# Designing a minibinder for an arginine-rich surface

How does a small helical protein hold on to a surface crowded with arginines? Each arginine offers a positive charge, hydrogen-bond donors and a flexible stalk to pack against, and a binder must meet them at suitable distances while keeping its own fold. Our target is a DUF448 domain-containing protein from Arsenicicoccus cauae, possibly a single domain of it.

Target sequence: MGQSGPATTASSSAPGPSRTCVGCRGVGDRAALLRVVAEPDERGSLHVVPDPRRRRAGRGAWLHPDPACLDLAVRRKAFGRALRAEVTTDVAALRAWVESEHDRS

Starting binder, 79 residues: SPMKRRLKKFKEENPNITRKELKEYIEEVESELPKDQKISDELRKIAIENGESMEFVEDFDDEIVQLDIFLDLLKEELQ

The predicted pose of the binder on its target:
């Protein structure tokens, strides 16, 4: 009864897809980038939030988990364009997450 | 840099392009973005309806992001 389902790809060890960091504009492995999405707050304003488990619904954008890439993405207004959403300029929650992840290294 | 290489190739293929022609090209490519975005929305709907992975849809969305970056680089050439 084991997992005799389709093993059409060597999926568990295969390299994952590439994604474009909207900050530095570089291409990297999906596994190395943070997915972000637009989510409404209690007032209905859309905020960019981290989605490290890649479970949140909707369109995503990708970002190296590095404060420098976050700064570039904010400066270029890249999140709204990539997410096709009018997101607020307030990225404090995302920045806190990115800085926490960066500091753990 | 991937999009800088694409820009370099574009300039090699269009060595005599005028500023007016470049502006017209940018507008033409910008007009394609809504069409690609609609295709992305349709692909997402189909994947959800069929219980399929979002990976293909997200691959397509990444190509749209790359096109948007390329447009930014082209606009910077006008400055």
């Amino acid at each position: 009864m084991g997992q005799s389902g389709p093993a059409t790809t060597a999926s568990s060890s295969a390299p994952g897809p590439s994604r474009t960091c909207v900050g530095c504009r570089g291409v990297g492995d999906r596994a190395a980038l943070l997915r972000v999405v637009a989510e409404p707050d209690e007032r209905g304003s859309l905020h960019v939030v981290p989605d490290p488990r890649r479970r949140r619904a909707g369109r995503g954008a990708w970002l190296h988990p590095d404060p420098a890439c976050l700064d570039l993405a904010v400066r270029r207004k890249a999140f709204g364009r990539a997410l096709r959403a009018e997101v607020t300029t307030d990225v404090a929650a995302l920045r806190a997450w990115v800085e926490s992840e960066h500091d753990r290294s | 840099s991937p999009m800088k290489r694409r820009l370099k190739k574009f300039k090699e293929e269009n060595p005599n392009i005028t500023r007016k022609e470049l502006k017209e090209y940018i507008e033409e490519v910008e007009s394609e973005l809504p069409k690609d975005q609609k295709i992305s929305d349709e692909l997402r709907k189909i994947a959800i309806e069929n219980g399929e992975s979002m990976e293909f849809v997200e691959d397509f969305d990444d190509e749209i992001v790359q096109l948007d970056i390329f447009l930014d680089l082209l606009k910077e050439e006008l400055q």

All structures here, and all verdicts on whether a swap helps, harms or preserves binding, come from computation rather than measurement. Every swap is in the binder, and each step is compared with the parent sequence, the best design so far.

## 1. D62E

Problem: What happens when D62E lengthens an acid on helix 3?

Solution: The swap is predicted to destabilize the complex and is dropped. Both acids lie against target R19 and T20 and hydrogen-bond to T20, including its backbone. The unchanged contacts do not explain the loss, though the longer chain may fit less comfortably.

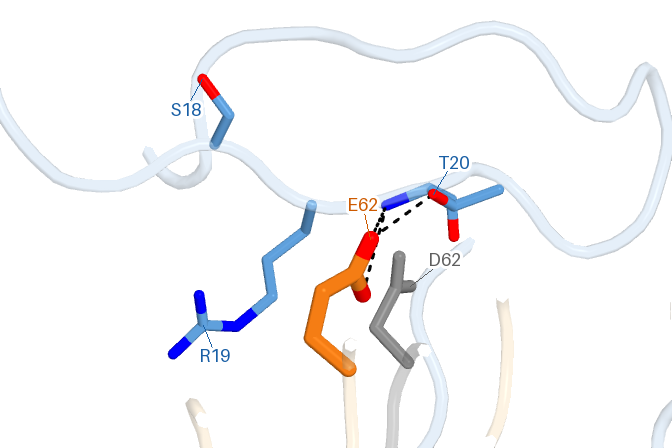
D62E beside target S18, R19 and T20, with the old side chain gray, the new one orange and the target blue. In every panel, a dashed line is a polar contact in that particular model; only those that persist from model to model count as bonds in the text.

## 2. K9R, D62E, D72Q

Problem: How does D62E fare alongside K9R on helix 1 and D72Q on helix 3?

Solution: By the model, this variant is far less likely to bind, and the parent stays. No reliable bound arrangement emerges. In the parent, K9 has no steady partner, D62 bonds to target T20, and D72 pairs with target R25 and R81. Blame cannot be assigned to one swap.

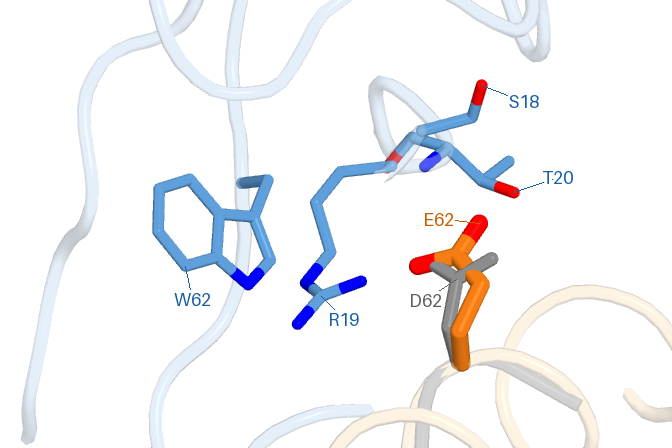
D62E, laid onto the earlier design's pose, near target S18, R19, T20 and W62.

## 3. D36E

Problem: What does the same lengthening do on helix 2, as D36E?

Solution: It is expected to enhance affinity, and E36 joins the parent sequence. Neither residue touches the target steadily. Glutamate generally suits helices better than aspartate, so the benefit may lie in the binder's own fold.

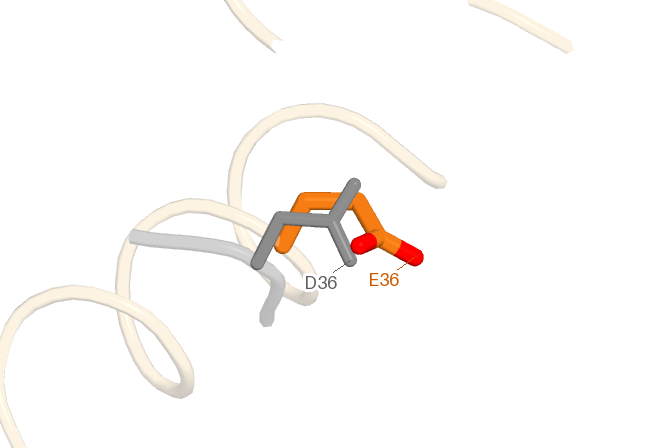
D36E, with no target residue close enough to draw.

## 4. P34A

Problem: Does P34A, removing a proline from helix 2, matter?

Solution: The model predicts a more stable complex, so A34 is carried forward. Position 34 has no steady target contact before or after. Elsewhere, binder S1 settles against target R25, while binder E76 loses its salt bridge there. Alanine restores a backbone hydrogen-bond donor and may steady the helix.

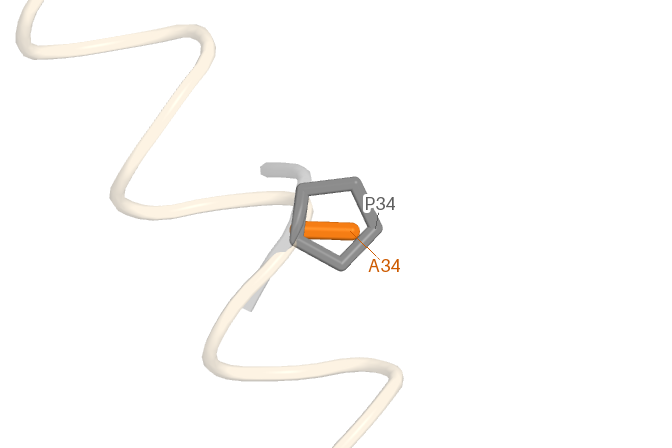
P34A, with no target residue near enough to show.

## 5. Q66L

Problem: What follows when Q66L makes a polar position on helix 3 hydrophobic?

Solution: Expected affinity holds about level, and the parent keeps Q66. Glutamine hydrogen-bonds to target T20, whereas leucine rests against it. Threonine has both a hydroxyl and a methyl group, which may let it accept either partner.

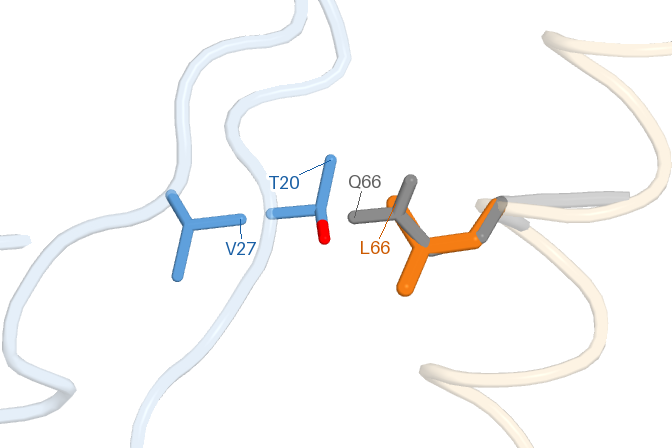
Q66L with target T20 and V27.

## 6. D68E

Problem: How does the complex respond to D68E on helix 3?

Solution: This swap is expected to reduce affinity and is set aside. Either acid packs against target R81 and forms a salt bridge with it, so the contacts offer no explanation. Perhaps aspartate already reaches, and extra length only adds flexibility.

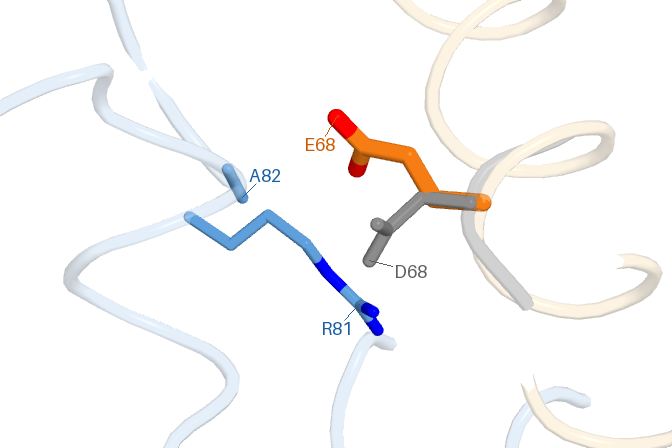
D68E with target R81 and A82.

## 7. K8E, D72Q, L73M

Problem: What comes of K8E on helix 1 with D72Q and L73M on helix 3?

Solution: Together they are predicted to stabilize the complex, and all enter the parent sequence. Position 72 gives up salt bridges with target R25 and R81 and now simply leans on R81. Binder E76 regains its bridge to R25 as S1 loses its packing there. M73, like leucine, only grazes R25, and position 8 has no steady partner. K8E may help by making the binder more negative, but no swap is isolated.

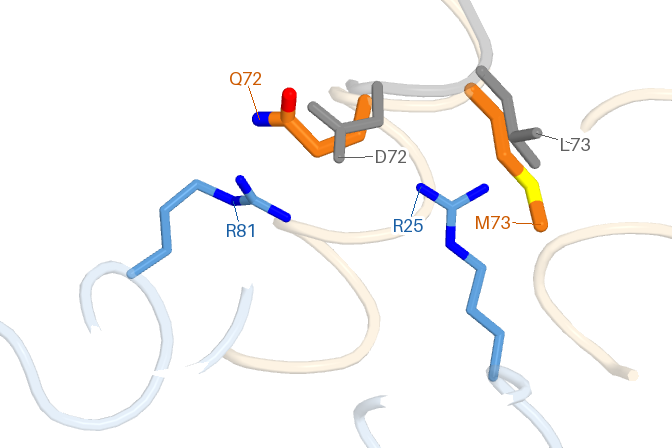
D72Q and L73M with target R25 and R81.

## 8. M3Q, R44E, E58Q

Problem: Where do M3Q, R44E and E58Q, one on each helix, take us?

Solution: The variant is less likely to bind, by the model, and is dropped. E44 turns a like-charge encounter with target R59 into a salt bridge. However, Q58 forfeits the bridge to target R35, merely brushing R19 and R30, and Q3 loses methionine's faint contact with target T20 and R25. Hydrogen bonds from binder Q37 to target R84 and binder Q66 to T20 also vanish. These losses may outweigh the new pair.

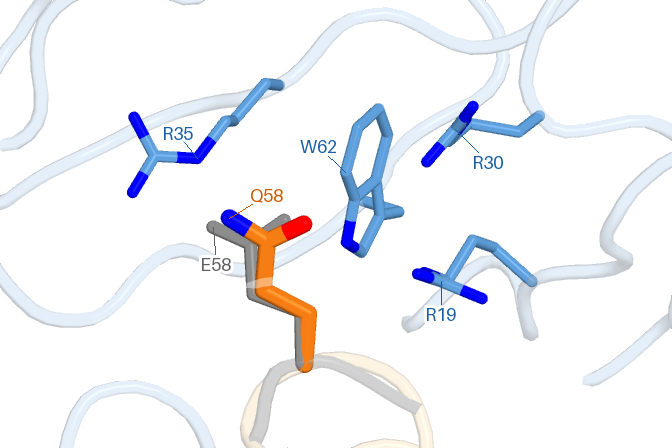
E58Q with target R19, R30, R35 and W62.

## 9. S40Y

Problem: What does S40Y do by placing an aromatic ring on helix 2?

Solution: Predicted stability barely moves, so S40 stays. Packing on target R59 replaces serine's hydrogen bond to it. Binder Q37 trades its backbone bond with target R84 for a hydrogen bond to R59, and binder E58 gains a bridge to target R19. Binder D41 loses its bridges to R59 and R84. The exchanges seem to cancel.

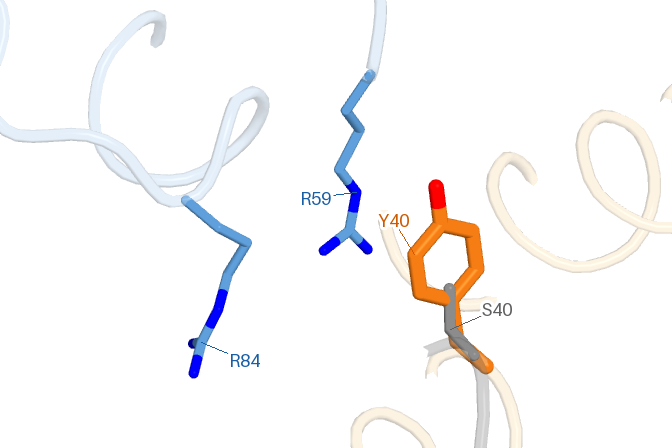
S40Y with target R59 and R84.

## 10. I69F

Problem: And an aromatic ring on helix 3, through I69F?

Solution: Affinity is expected to fall, and I69 remains. Isoleucine packs against target R25; phenylalanine also reaches target T20 and V22, and binder D62 gains packing on T20. Wider contact does not explain a loss, although the ring may crowd the site.

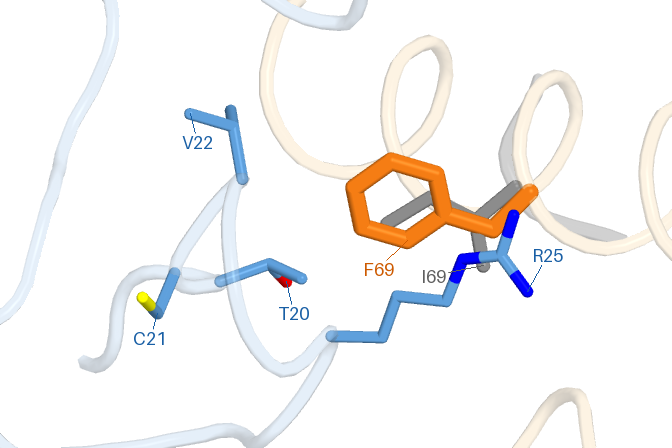
I69F with target T20, C21, V22 and R25.

## 11. M3F, D41L, E76D

Problem: What results from M3F, D41L and E76D, spread over the three helices?

Solution: They are predicted to destabilize the complex severely and are discarded. The model cannot place this binder with confidence. The swaps enlarge a residue skimming target T20 and R25, remove the acid facing R59 and R84, and shorten the acid reaching R25. Any could contribute.

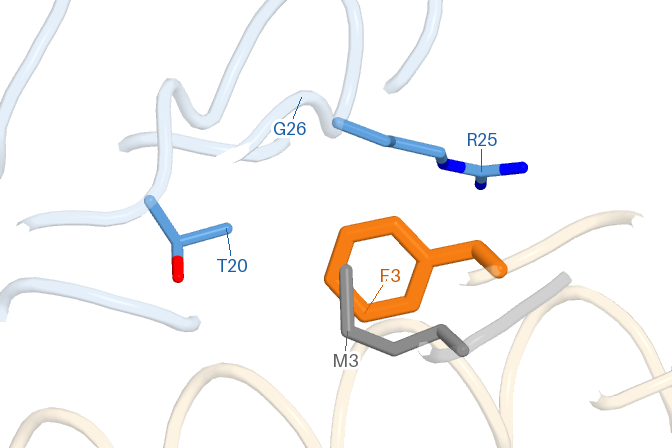
M3F, laid onto the earlier design's pose, near target T20, R25 and G26.

## 12. D41E

Problem: Does length matter on helix 2 when the swap is D41E?

Solution: The model finds binding about equally likely, and the parent is unchanged. Glutamate preserves the salt bridges to target R59 and R84, although binder S40 loses its hydrogen bond to R59. These flexible arginines may adjust to either acid.

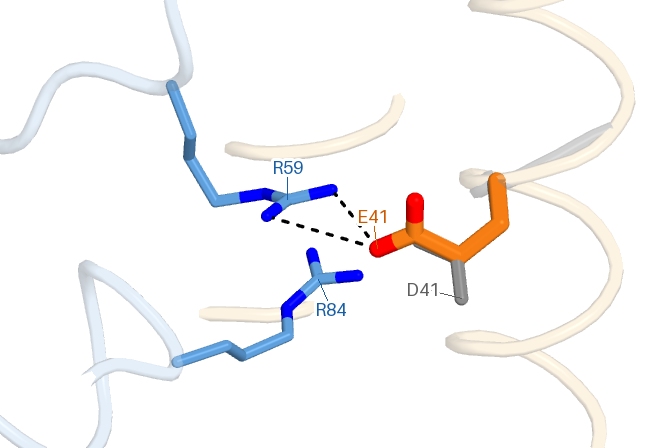
D41E with target R59 and R84.

## 13. D62K

Problem: What happens when D62K reverses a charge on helix 3?

Solution: A large drop in affinity is expected, so D62 stays. No dependable binding position is found. Lysine's side chain cannot accept aspartate's hydrogen bonds from target T20, and it would probably bring a long, positive group close to target R19.

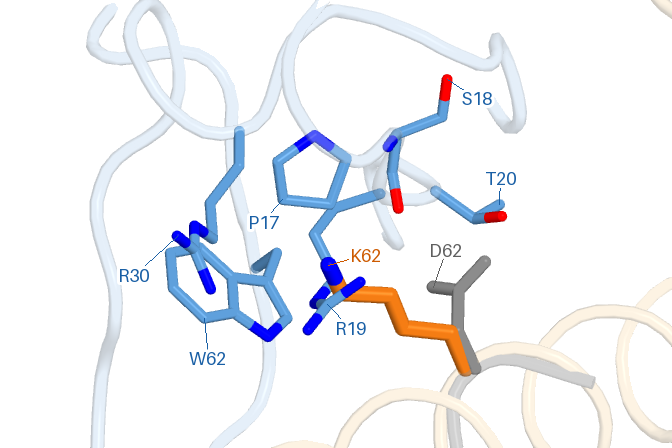
D62K, laid onto the earlier design's pose, near target P17, S18, R19, T20, R30 and W62.

## 14. S1W, E58Q, E76Y

Problem: How does S1W at the N-terminus combine with E58Q and E76Y on helix 3?

Solution: Binding becomes far less likely, by the model, and none is kept. W1 only skims target C24, R25 and G26. Q58 packs against target R35 and W62 without the former bridge to R35, and Y76 abandons target R25. Binder Q37, S40 and Q66 lose hydrogen bonds. New contacts, from binder R44 to the target A57 backbone and binder E55 to target R30, apparently cannot compensate.

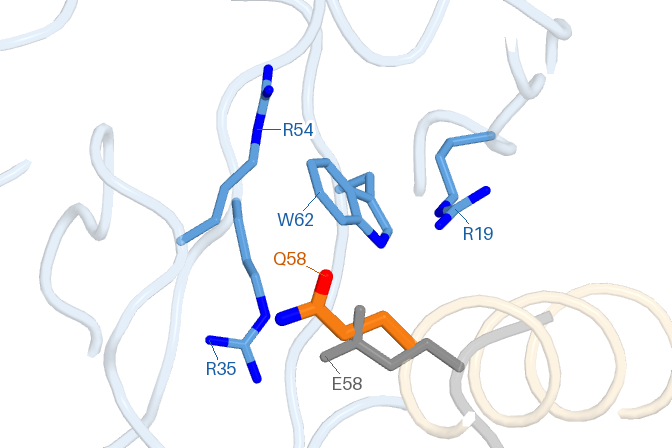
E58Q with target R19, R35, R54 and W62.

## 15. D41N, V65A, Q72F

Problem: What about D41N on helix 2 with V65A and Q72F on helix 3?

Solution: The predicted complex is greatly destabilized, and the parent stands. The binder's placement is too uncertain to read new contacts. The swaps neutralize the partner of target R59 and R84, trim the side chain resting on target T20, and add bulk beside target R81. Their effects cannot be separated.

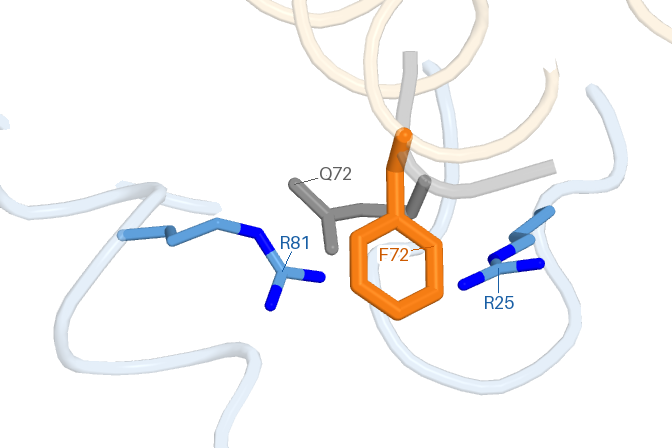
Q72F with target R25 and R81.

## 16. Q37M

Problem: What changes when Q37M replaces an amide on helix 2 with a thioether?

Solution: Expected affinity is much the same, and Q37 is retained. Methionine still lies against target R84, but the backbone hydrogen bond disappears. That bond seems dispensable while packing persists.

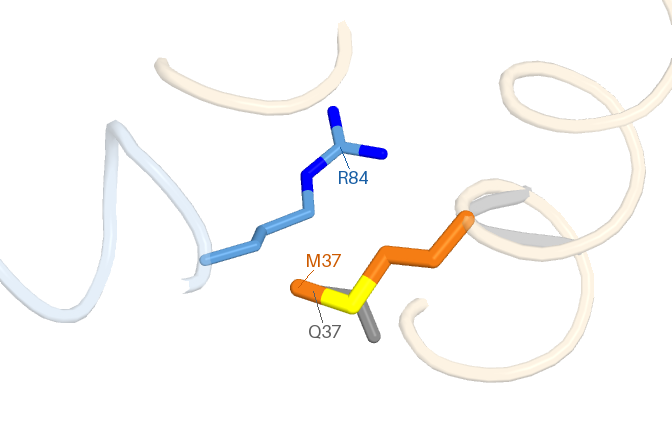
Q37M with target R84.

## 17. D62N

Problem: What does D62N do by removing charge while keeping size?

Solution: The swap is predicted to leave stability about unchanged, and the parent keeps D62. Asparagine preserves the packing on target R19 and the hydrogen bonds to T20, though binder Q66 stops packing on T20. Given the glutamate and lysine results, a short hydrogen-bond acceptor appears to matter more than negative charge.

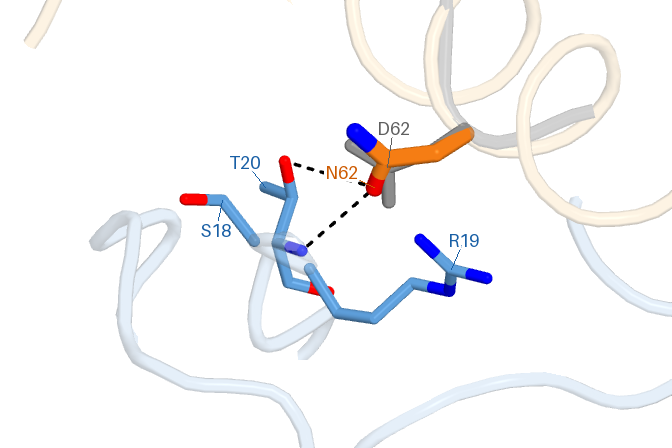
D62N with target S18, R19 and T20.

## What this target wants

The best design comes from step 7 and carries K8E, P34A, D36E, D72Q and L73M. By the model, it is far more likely to bind than the starting binder, and its interface is predicted confidently.

Final sequence: SPMKRRLEKFKEENPNITRKELKEYIEEVESELAKEQKISDELRKIAIENGESMEFVEDFDDEIVQLDIFLQMLKEELQ

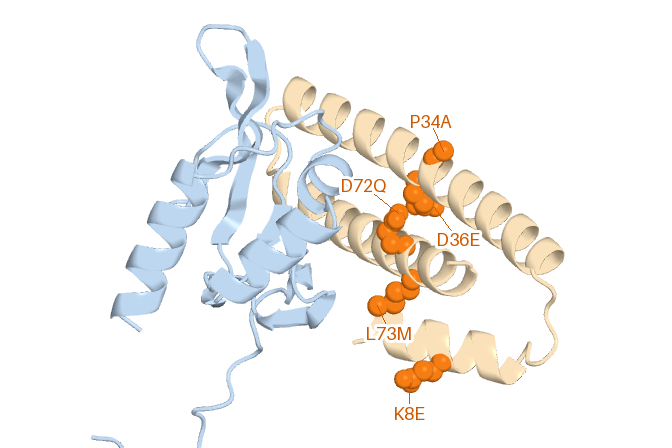
The final complex, with the target pale blue, the binder pale orange and side chains that differ from the start as orange spheres.

The predictions favor an acidic helix 3. Binder E58, D59, D61, D68 and E76 meet target R35, R19, R59, R81 and R25 respectively, although 59 and 61 are never varied. At 68, aspartate is preferred to glutamate. Position 62 wants a short acceptor for target T20, either aspartate or asparagine. Binder V65 and I69 supply compact packing on T20 and R25, while 66 accepts glutamine or leucine and 72 can do without a charge.

Helix 2 meets target R59 and R84 more forgivingly, accepting either acid at 41, serine or tyrosine at 40, and glutamine or methionine at 37. Away from the interface, the predictions favor helix-friendly residues at 34 and 36. They argue against glutamate or lysine at 62 and phenylalanine at 69. Removing the acids at 41, 58 or 76 also looks risky, though that evidence comes only from combined swaps.